User: The target is a PPC domain-containing protein from Bdellovibrionota: MEWTTVENGDCLIRMNKDQEIMTALTQWAIDNGHSAGSFQAIGALKEAELGYYHLHSQTYDKKVFKDEMELISLHGNLSLVDGKPFVHIHVSLGDAEFKVWGGHLFNGKVAVTCEIFFRPFKANVYREFNPDIGLKHLCFIHNNR

The starting antibody Fv, numbered sequentially along each chain, is: VH: QVQLVQSGAEVKKPGSSVKVSCKASGGTISDDKISWVRQAPGQGLEWMGWIIPDEGNANYAQKFQGRVIITADESSNTAYMELNSLKSEDTAVYYCAKNLVIEEEGIIRSGGDGFDIWGQGTMVTVSS VL: DIVLTQTPLSLPVSLGDQASISCRSSQSLLDSYGNTYLHWYLQKPGQSPKLLIYKVSNRASGVPDRFSGSGSGTDFTLKISRVEAEDLGVYFCSQYLQGGKYTFGAGTKLELK

Predicted starting complex, target first:
């Protein structure tokens, strides 16, 4: 993939065919020293695994898409889990019949390109497991404690 | 037809640790939680905890909180249970288990259904 | 934690008898979404447990129709209409309620008189 930093510190990223979004963004964040921020993207995927979380059972339903799909929207954030960058992403995917499917993204393989905007934060943001919901929730470090 | 194959029997001394593996074949560990359940000789079943392999989220029974670590490695399709500070009362057969999963219209549904698939069990004996 | 109390702890039978095993919960197992995650297992000597009934009354794949589950709230029953030799062993109920934790009953041993 290729990227550039714009004047205000925001990043534009072009992800190439056959790259997997979650692993590529995680490694990119490591390589560039990013620990917090937000993601937005458009593009095309040829494979995606989506999830829907049920609070009552604390489990995901999952659906794998192997058709080429429009990546209509990607929204996500970057935070630290055990001191390491962790990418959390939800997507909307358009199919050839113009129907939309959405959910939590477990993995997504780029079909053509994905164009990703990253806004870094200078904040101490991490995640801890919350057993009441069965997920790692965002936690914030308050100054001088 | 998912199968869970566990590592072999172990003999341990008090105060040591044990790590039991649970490898899935014929399917993935990632389609629902993996739980660990133990059974002391002549006794009932005791749930220890579960993991959601995709994100590594684990939840533990209160009795084992602080002594048990459950992890998963999706690349090797293997879950692990590590029990620390072993005592003689930890002598038991340790099972891994998966919840019943239902596929509907290409959707893999899971949701606290019973444990459908069990490993063969791993005997851990703690003696001095 | 939710406690499951099974009765009886031992159930002597003759082959062909009807058998009934009770599981009582310390609190209602009806969750806020209208689900009840009460399950039954059979463990034969030297074997892993096997799922018989899930969510109160649903038979797992391959389980004969002589097994049935019923109940609601705090009181649940497993029935065997005609006991066969392969049904001998220890029966466990289990529960799952919101908060992501499982517990088991102490077991009921089904054995020949």
């Amino acid at each position: 993939m290729e990227w550039t930093t714009v004047e205000n510190g925001d990043c534009l990223i072009r992800m190439n065919k056959d790259q997997e979004i979650m692993t590529a963004l995680t490694q990119w964040a490591i390589d560039n020293g990013h620990s917090a921020g937000s993601f937005q993207a458009i593009g095309a995927l040829k494979e995606a695994e989506l999830g829907y979380y049920h609070l009552h059972s604390q489990t995901y339903d999952k659906k794998v898409f192997k058709d080429e799909m429009e990546l209509i929207s990607l929204h996500g954030n970057l935070s630290l889990v055990d001191g390491k960058p962790f990418v959390h992403i939800h997507v909307s995917l358009g199919d050839a019949e113009f129907k939309v499917w959405g959910g939590h993204l477990f993995n997504g393989k780029v079909a053509v390109t994905c164009e990703i905007f990253f806004r870094p934060f200078k904040a101490n943001v991490y995640r801890e497991f919350n057993p009441d919901i069965g997920l790692k929730h965002l936690c914030f470090i308050h100054n001088n404690r | 037809q998912v199968q869970l194959v566990q590592s072999g029997a172990e003999v341990k001394k008090p105060g040591s640790s044990v790590k039991v593996s649970c490898k899935a074949s014929g399917g993935t560990i990632s389609d629902d939680k993996i739980s660990w359940v133990r059974q002391a000789p002549g006794q009932g079943l005791e749930w220890m905890g579960w993991i959601i392999p995709d994100e590594g989220n684990a939840n533990y029974a209160q009795k084992f909180q602080g002594r048990v670590i459950i992890t998963a490695d999706e690349s090797s399709n293997t879950a692990y249970m590590e029990l620390n500070s072993l005592k003689s009362e930890d002598t038991a057969v340790y099972y891994c288990a998966k919840n019943l999963v239902i596929e509907e219209e290409g959707i893999i549904r899971s949701g606290g259904d019973g444990f459908d698939i069990w490993g063969q069990g791993t005997m851990v004996t703690v003696s001095s | 934690d939710i406690v499951l109390t099974q009765t009886p702890l031992s159930l002597p039978v003759s082959l062909g008898d009807q058998a009934s095993i009770s599981c009582r919960s310390s609190q209602s197992l009806l969750d806020s979404y209208g689900n009840t995650y009460l399950h039954w297992y059979l463990q034969k000597p030297g074997q892993s447990p096997k799922l018989l009934i899930y969510k109160v009354s649903n038979r797992a794949s391959g389980v004969p129709d002589r097994f049935s589950g019923s109940g609601s709230g705090t009181d649940f029953t497993l029935k065997i209409s005609r006991v066969e030799a392969e049904d001998l062993g220890v029966y466990f109920c289990s529960q799952y309620l919101q908060g992501g934790k499982y517990t088991f009953g102490a077991g009921t041993k089904l054995e020949l008189k």

Advisor: All structures and binding changes here come from computational prediction, with nothing measured in the lab.

User: What happens with VH D54L, G56V and I108Y?

Advisor: This mutant is predicted to diminish binding sharply, so the starting design stays. Leucine cannot replace VH D54's salt bridge with target K62, but the modelled pose is too uncertain to show what goes wrong.

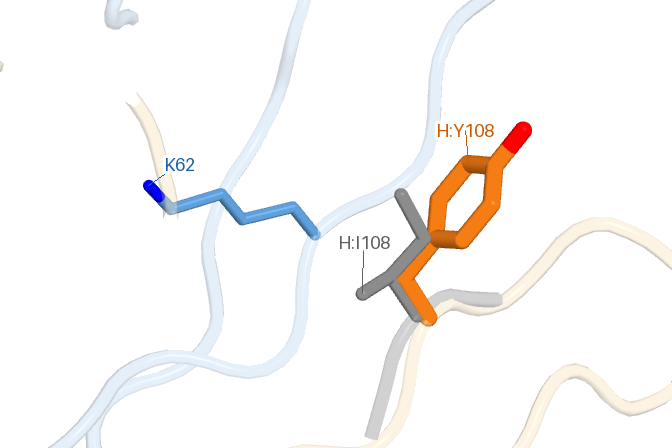
VH I108Y beside target K62, with the old side chain gray, the new one orange and target residues blue. Only one of the repeated predictions is pictured each time, with dashes for its possible hydrogen bonds; the text follows the consensus of the predictions, so the two can differ.

User: And VH I108Y and G111Y with VL Y96P?

Advisor: They are predicted to diminish binding. VH Y108 keeps the backbone hydrogen bond to target K62, while VH Y111 finds no lasting contact. VL Y96 packed against target S57 and hydrogen-bonded to its backbone; proline does neither, which may contribute.

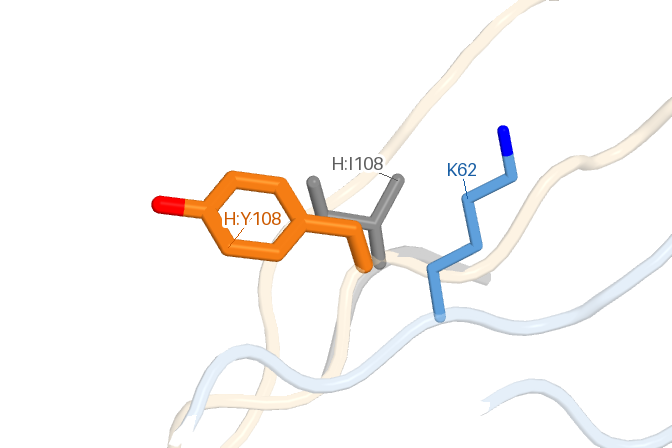
VH I108Y beside target K62.

User: How about VH D54E and E55L with VL D31N?

Advisor: These are predicted to diminish binding greatly. No reliable pose emerges, though leucine could not make VH E55's side-chain hydrogen bond to target H104.

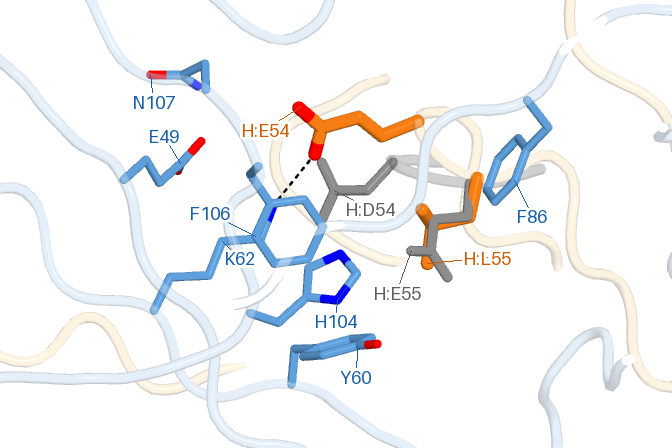
VH D54E and E55L near target K62, H104 and F106.

User: What do VH N57G, I108V and G112P do?

Advisor: Together they are predicted to boost binding, making this the best design so far and the base for further mutations. In CDR-H3, VH P112 packs against target S57 where glycine had no stable contact, and its ring may stiffen the loop. VH V108 keeps the backbone bond to target K62, while VH G57 gives up packing on target F129 and K136.

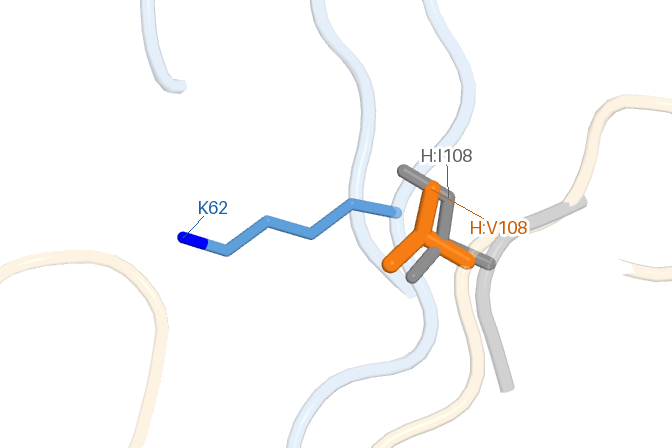
VH I108V beside target K62.

User: What about adding VH A58V, V108W and G111Q?

Advisor: That is predicted to diminish binding severely. The mutated positions keep much the same contacts, leaving the size of the drop unexplained, although VL Y96 loses its hydrogen bond to the target H56 backbone.

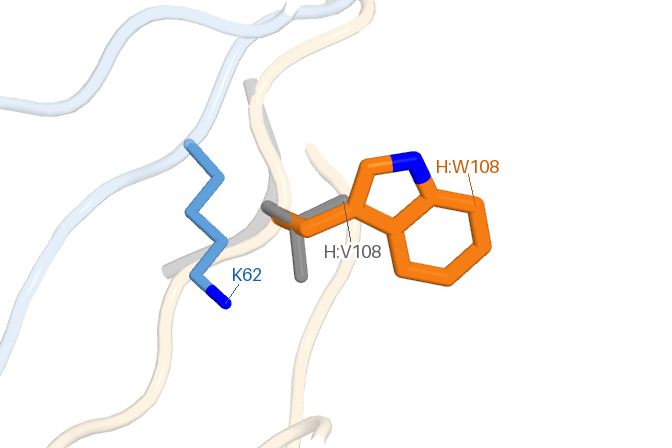
VH V108W beside target K62.

User: And VH D54G and A58S with VL Y37F?

Advisor: This combination is predicted to diminish binding. The replaced residues only grazed target F106, F129, P131 and H56, so the contacts offer little explanation.

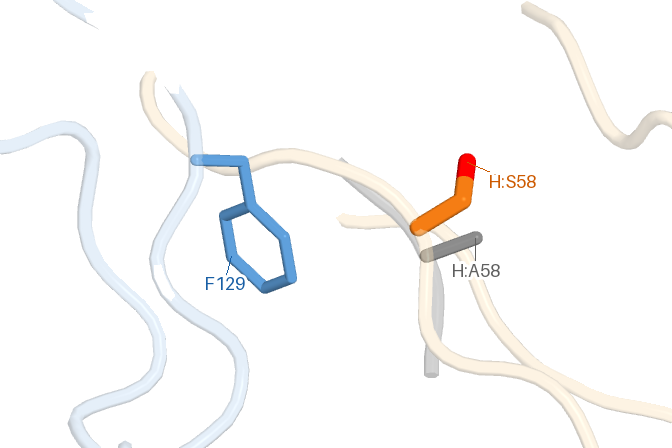
VH A58S beside target F129.

User: How do VH D32S, R109N and S110Y fare?

Advisor: They are predicted to diminish binding. VH R109's salt bridge with target D61 becomes a neutral hydrogen bond. VH Y110 packs against target K62 but lacks the serine's backbone bond to target T59, suggesting that a small residue fits this strand better.

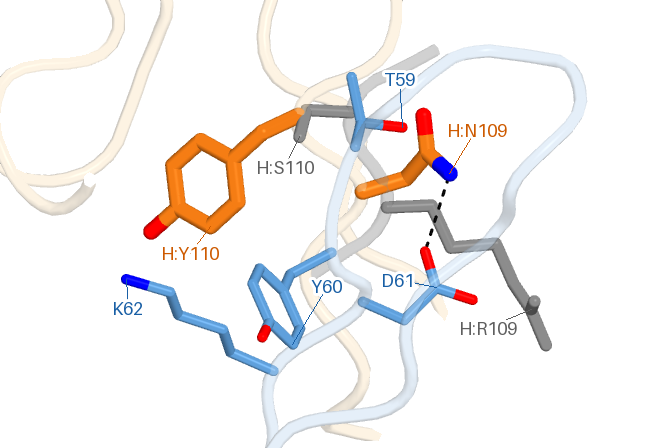
VH R109N and S110Y along target T59, Y60, D61 and K62.

User: What about VH E55S, I107F and F115L?

Advisor: The mutant is predicted to diminish binding steeply. Beforehand, VH E55 made a backbone hydrogen bond to target K136, and VH I107 lay against target D61 and K63. The new pose is too doubtful to interpret.

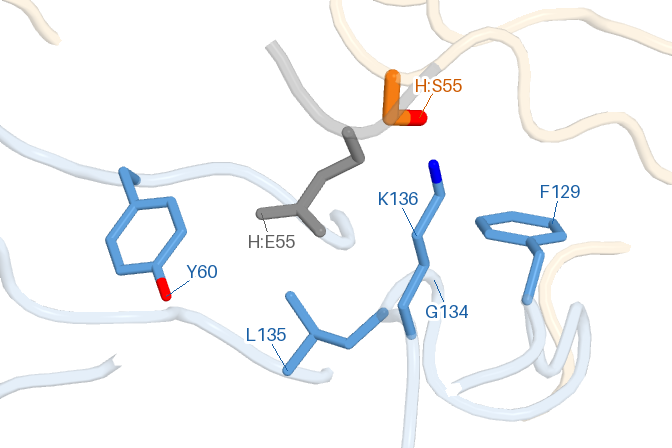
VH E55S near target F129, L135 and K136.

User: And VH G56Q and I107W with VL Y96N?

Advisor: These are predicted to diminish binding, despite some new contacts elsewhere. VH W107 packs on target K63 but no longer on D61. VL N96 still hydrogen-bonds to target H56, yet neither it nor VH P112 packs on target S57, which may loosen the grip on that loop.

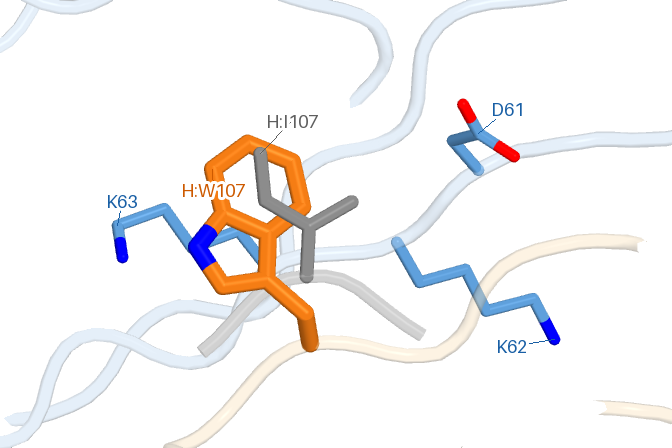
VH I107W beside target D61, K62 and K63.

User: What comes of VH K33L, D54N and V108I?

Advisor: The trio is predicted to diminish binding. VH I108 preserves the backbone bond to target K62, which VH N54 only brushes. A plausible cost lies in CDR-H1, where VH K33 donated a hydrogen bond to the target S57 backbone and leucine's side chain cannot.

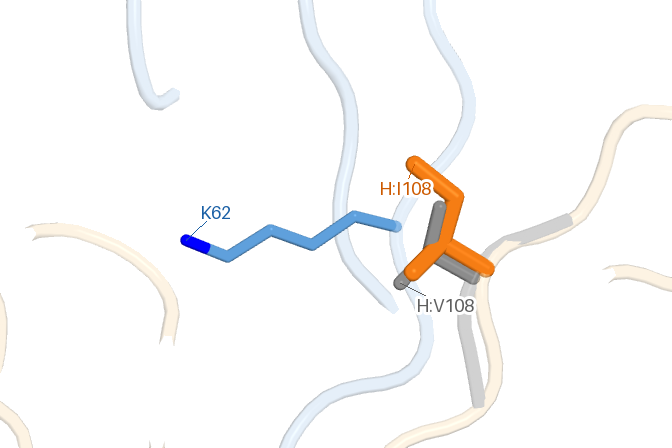
VH V108I beside target K62.

User: How about VH E105W and R109N with VL G99L?

Advisor: They are predicted to diminish binding markedly. VL L99 adds packing on target H56, Q58 and D132, and VH W105 makes a backbone bond to target K63, while VH N109 trades the salt bridge with target D61 for a hydrogen bond. These contacts do not account for so large a drop.

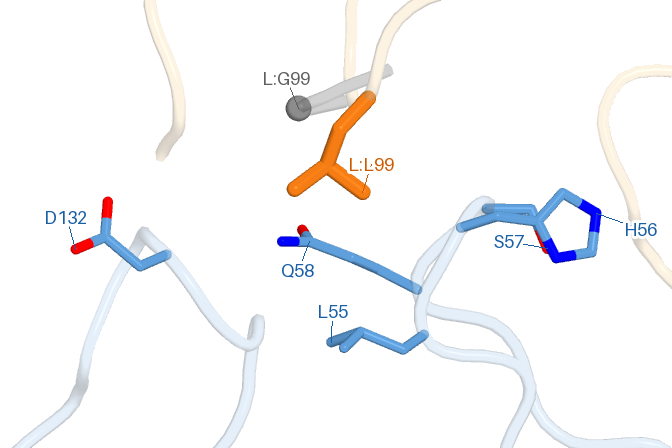
VL G99L near target H56, Q58 and D132.

User: And VH K33H and W50L with VL D31Y?

Advisor: This set is predicted to boost binding and becomes the best design so far. VH H33 moves its hydrogen bond from the target S57 backbone to that of Q58, and packs against target Q58 and T59. VH L50 gives up tryptophan's contact with target F129, but VH I52 now packs on target F129 and G134. VL Y31 rests against target H56, which aspartate only skimmed, as VL Y33 loses that packing. The new rings may suit this surface, though no mutation can be credited alone.

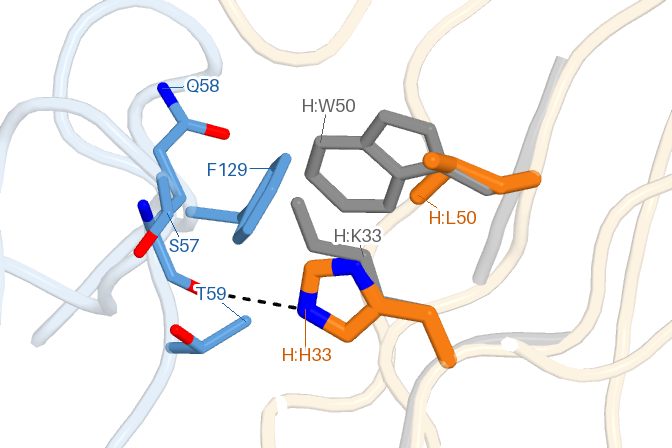
VH K33H and W50L near target S57, Q58, T59 and F129.

User: What about VH A58F with VL Y31H and Y96S?

Advisor: That is predicted to diminish binding heavily. VL H31 still packs on target H56, and VH F58 only grazes target F129. VL S96, however, loses all of tyrosine's hold on target H56 and S57, probably because it is too short. VH N59's hydrogen bond to target Q58 also disappears.

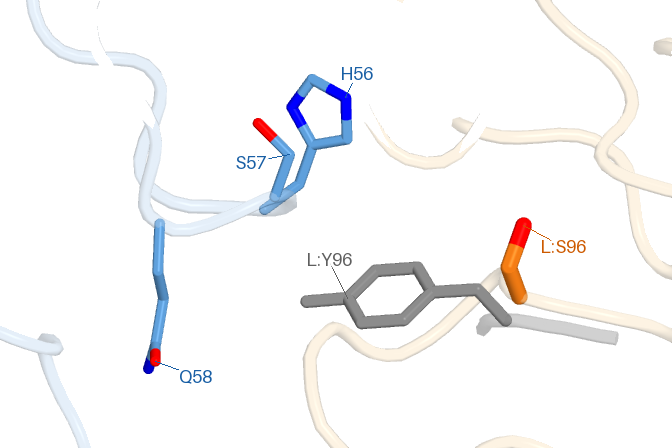
VL Y96S near target H56, S57 and Q58.

User: And VH E105D and P112S with VL G99D?

Advisor: The mutant is predicted to diminish binding. VH D105 gains a backbone bond to target K63, and VL D99 hardly reaches target Q58. VH S112 merely brushes target S57, so losing proline's packing may matter.

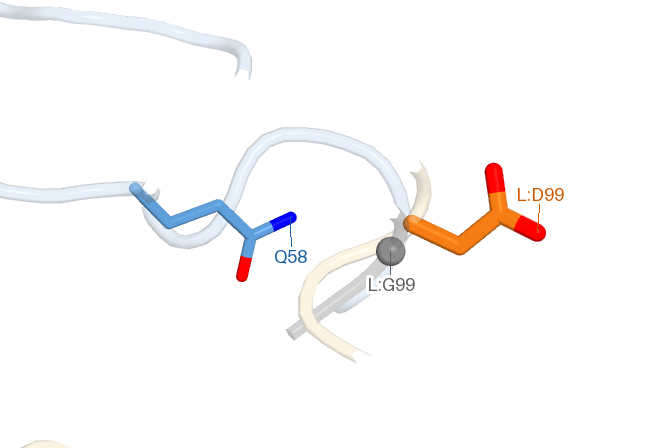
VL G99D beside target Q58.

User: What do VH R109K and D113F with VL Q98K do?

Advisor: They are predicted to boost binding, giving a new best design so far. VH K109 packs on target D61 without arginine's salt bridge, VH F113 has no stable target contact, and VL K98 stays marginal to target H56. The gain may be indirect: VH E105 adds a backbone bond to target K63, and VH S110 packs on target T59.

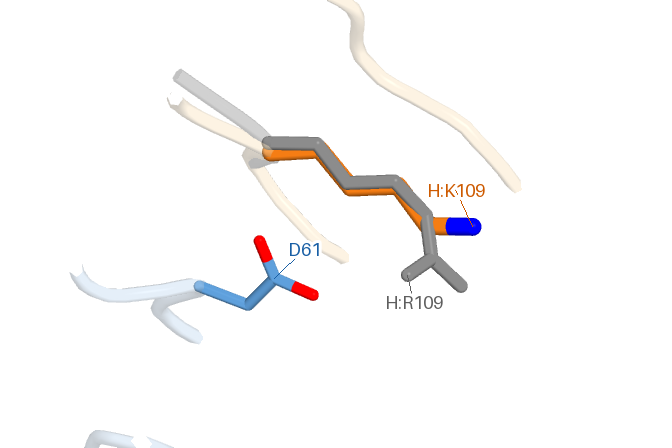
VH R109K beside target D61.

User: How about VH N59D and P112E with VL Y96F?

Advisor: These are predicted to diminish binding. VH D59 loses the hydrogen bond to target Q58, and VH E112 packs on target H56 instead of S57. VL F96 keeps tyrosine's packing but loses its bond to the target H56 backbone, hinting that the hydroxyl matters.

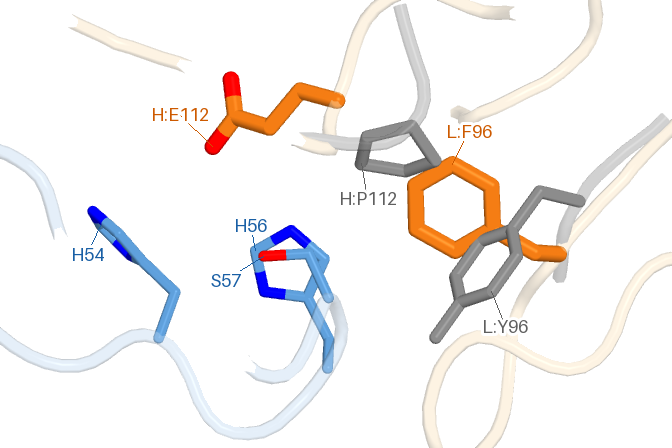
VL Y96F and VH P112E near target H54, H56 and S57.

User: And VH I107E and P112R with VL G99N?

Advisor: They are predicted to diminish binding drastically, even though VH R112 packs on target H54 and S57 and forms a salt bridge with target D61. VH E107 stops packing on target D61, perhaps repelled by its like charge, and VH S110 stops packing on target T59. VL N99 makes only glancing contacts.

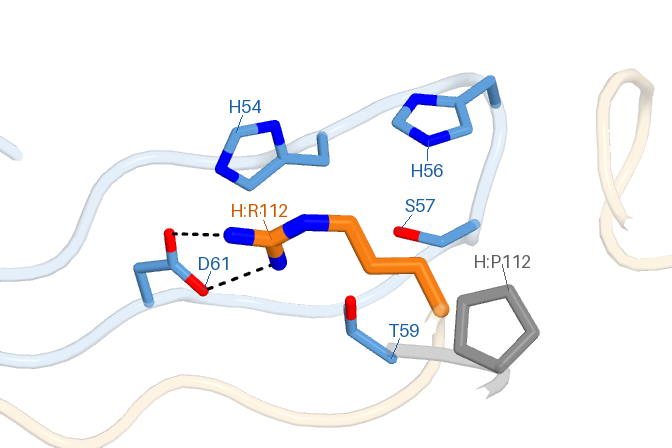
VH P112R near target H54, S57 and D61.

User: Which design is best overall, and what does this target want?

Advisor: The best carries VH K33H, W50L, N57G, I108V, R109K, G112P and D113F with VL D31Y and Q98K. It is predicted to bind far better than the start, with a confidently modelled interface: VH: QVQLVQSGAEVKKPGSSVKVSCKASGGTISDDHISWVRQAPGQGLEWMGLIIPDEGGANYAQKFQGRVIITADESSNTAYMELNSLKSEDTAVYYCAKNLVIEEEGIVKSGPFGFDIWGQGTMVTVSS VL: DIVLTQTPLSLPVSLGDQASISCRSSQSLLYSYGNTYLHWYLQKPGQSPKLLIYKVSNRASGVPDRFSGSGSGTDFTLKISRVEAEDLGVYFCSQYLKGGKYTFGAGTKLELK

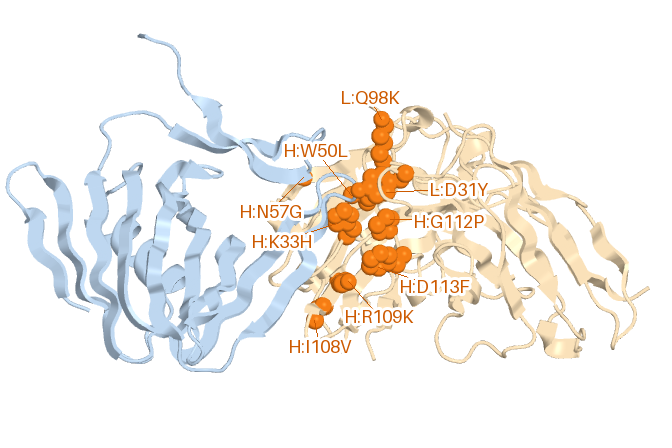
The final complex, with the target pale blue, the binder pale orange and side chains that differ from the start as orange spheres.

The predictions favor a CDR-H3 that runs along target T59 to K63, held by backbone hydrogen bonds from VH E105, V108 and S110. They favor compact side chains at VH 108 and 110, with VH I107 and K109 packing on target D61, where a salt bridge appears dispensable.

Around target H56 to T59, they favor rings and hydrogen-bond donors: tyrosines at VL 31, 37 and 96 for target H56, VH P112 for S57, and VH H33 and N59 for Q58. VH I52 and E55 cover the neighboring patch of target F129 and G134 to K136.

They argue against replacing VL Y96, VH E55 or VH P112, or putting bulky aromatics at VH 107, 108 or 110. Because the mutations come in groups, these preferences remain inferences, and extra contacts alone do not reliably boost predicted binding.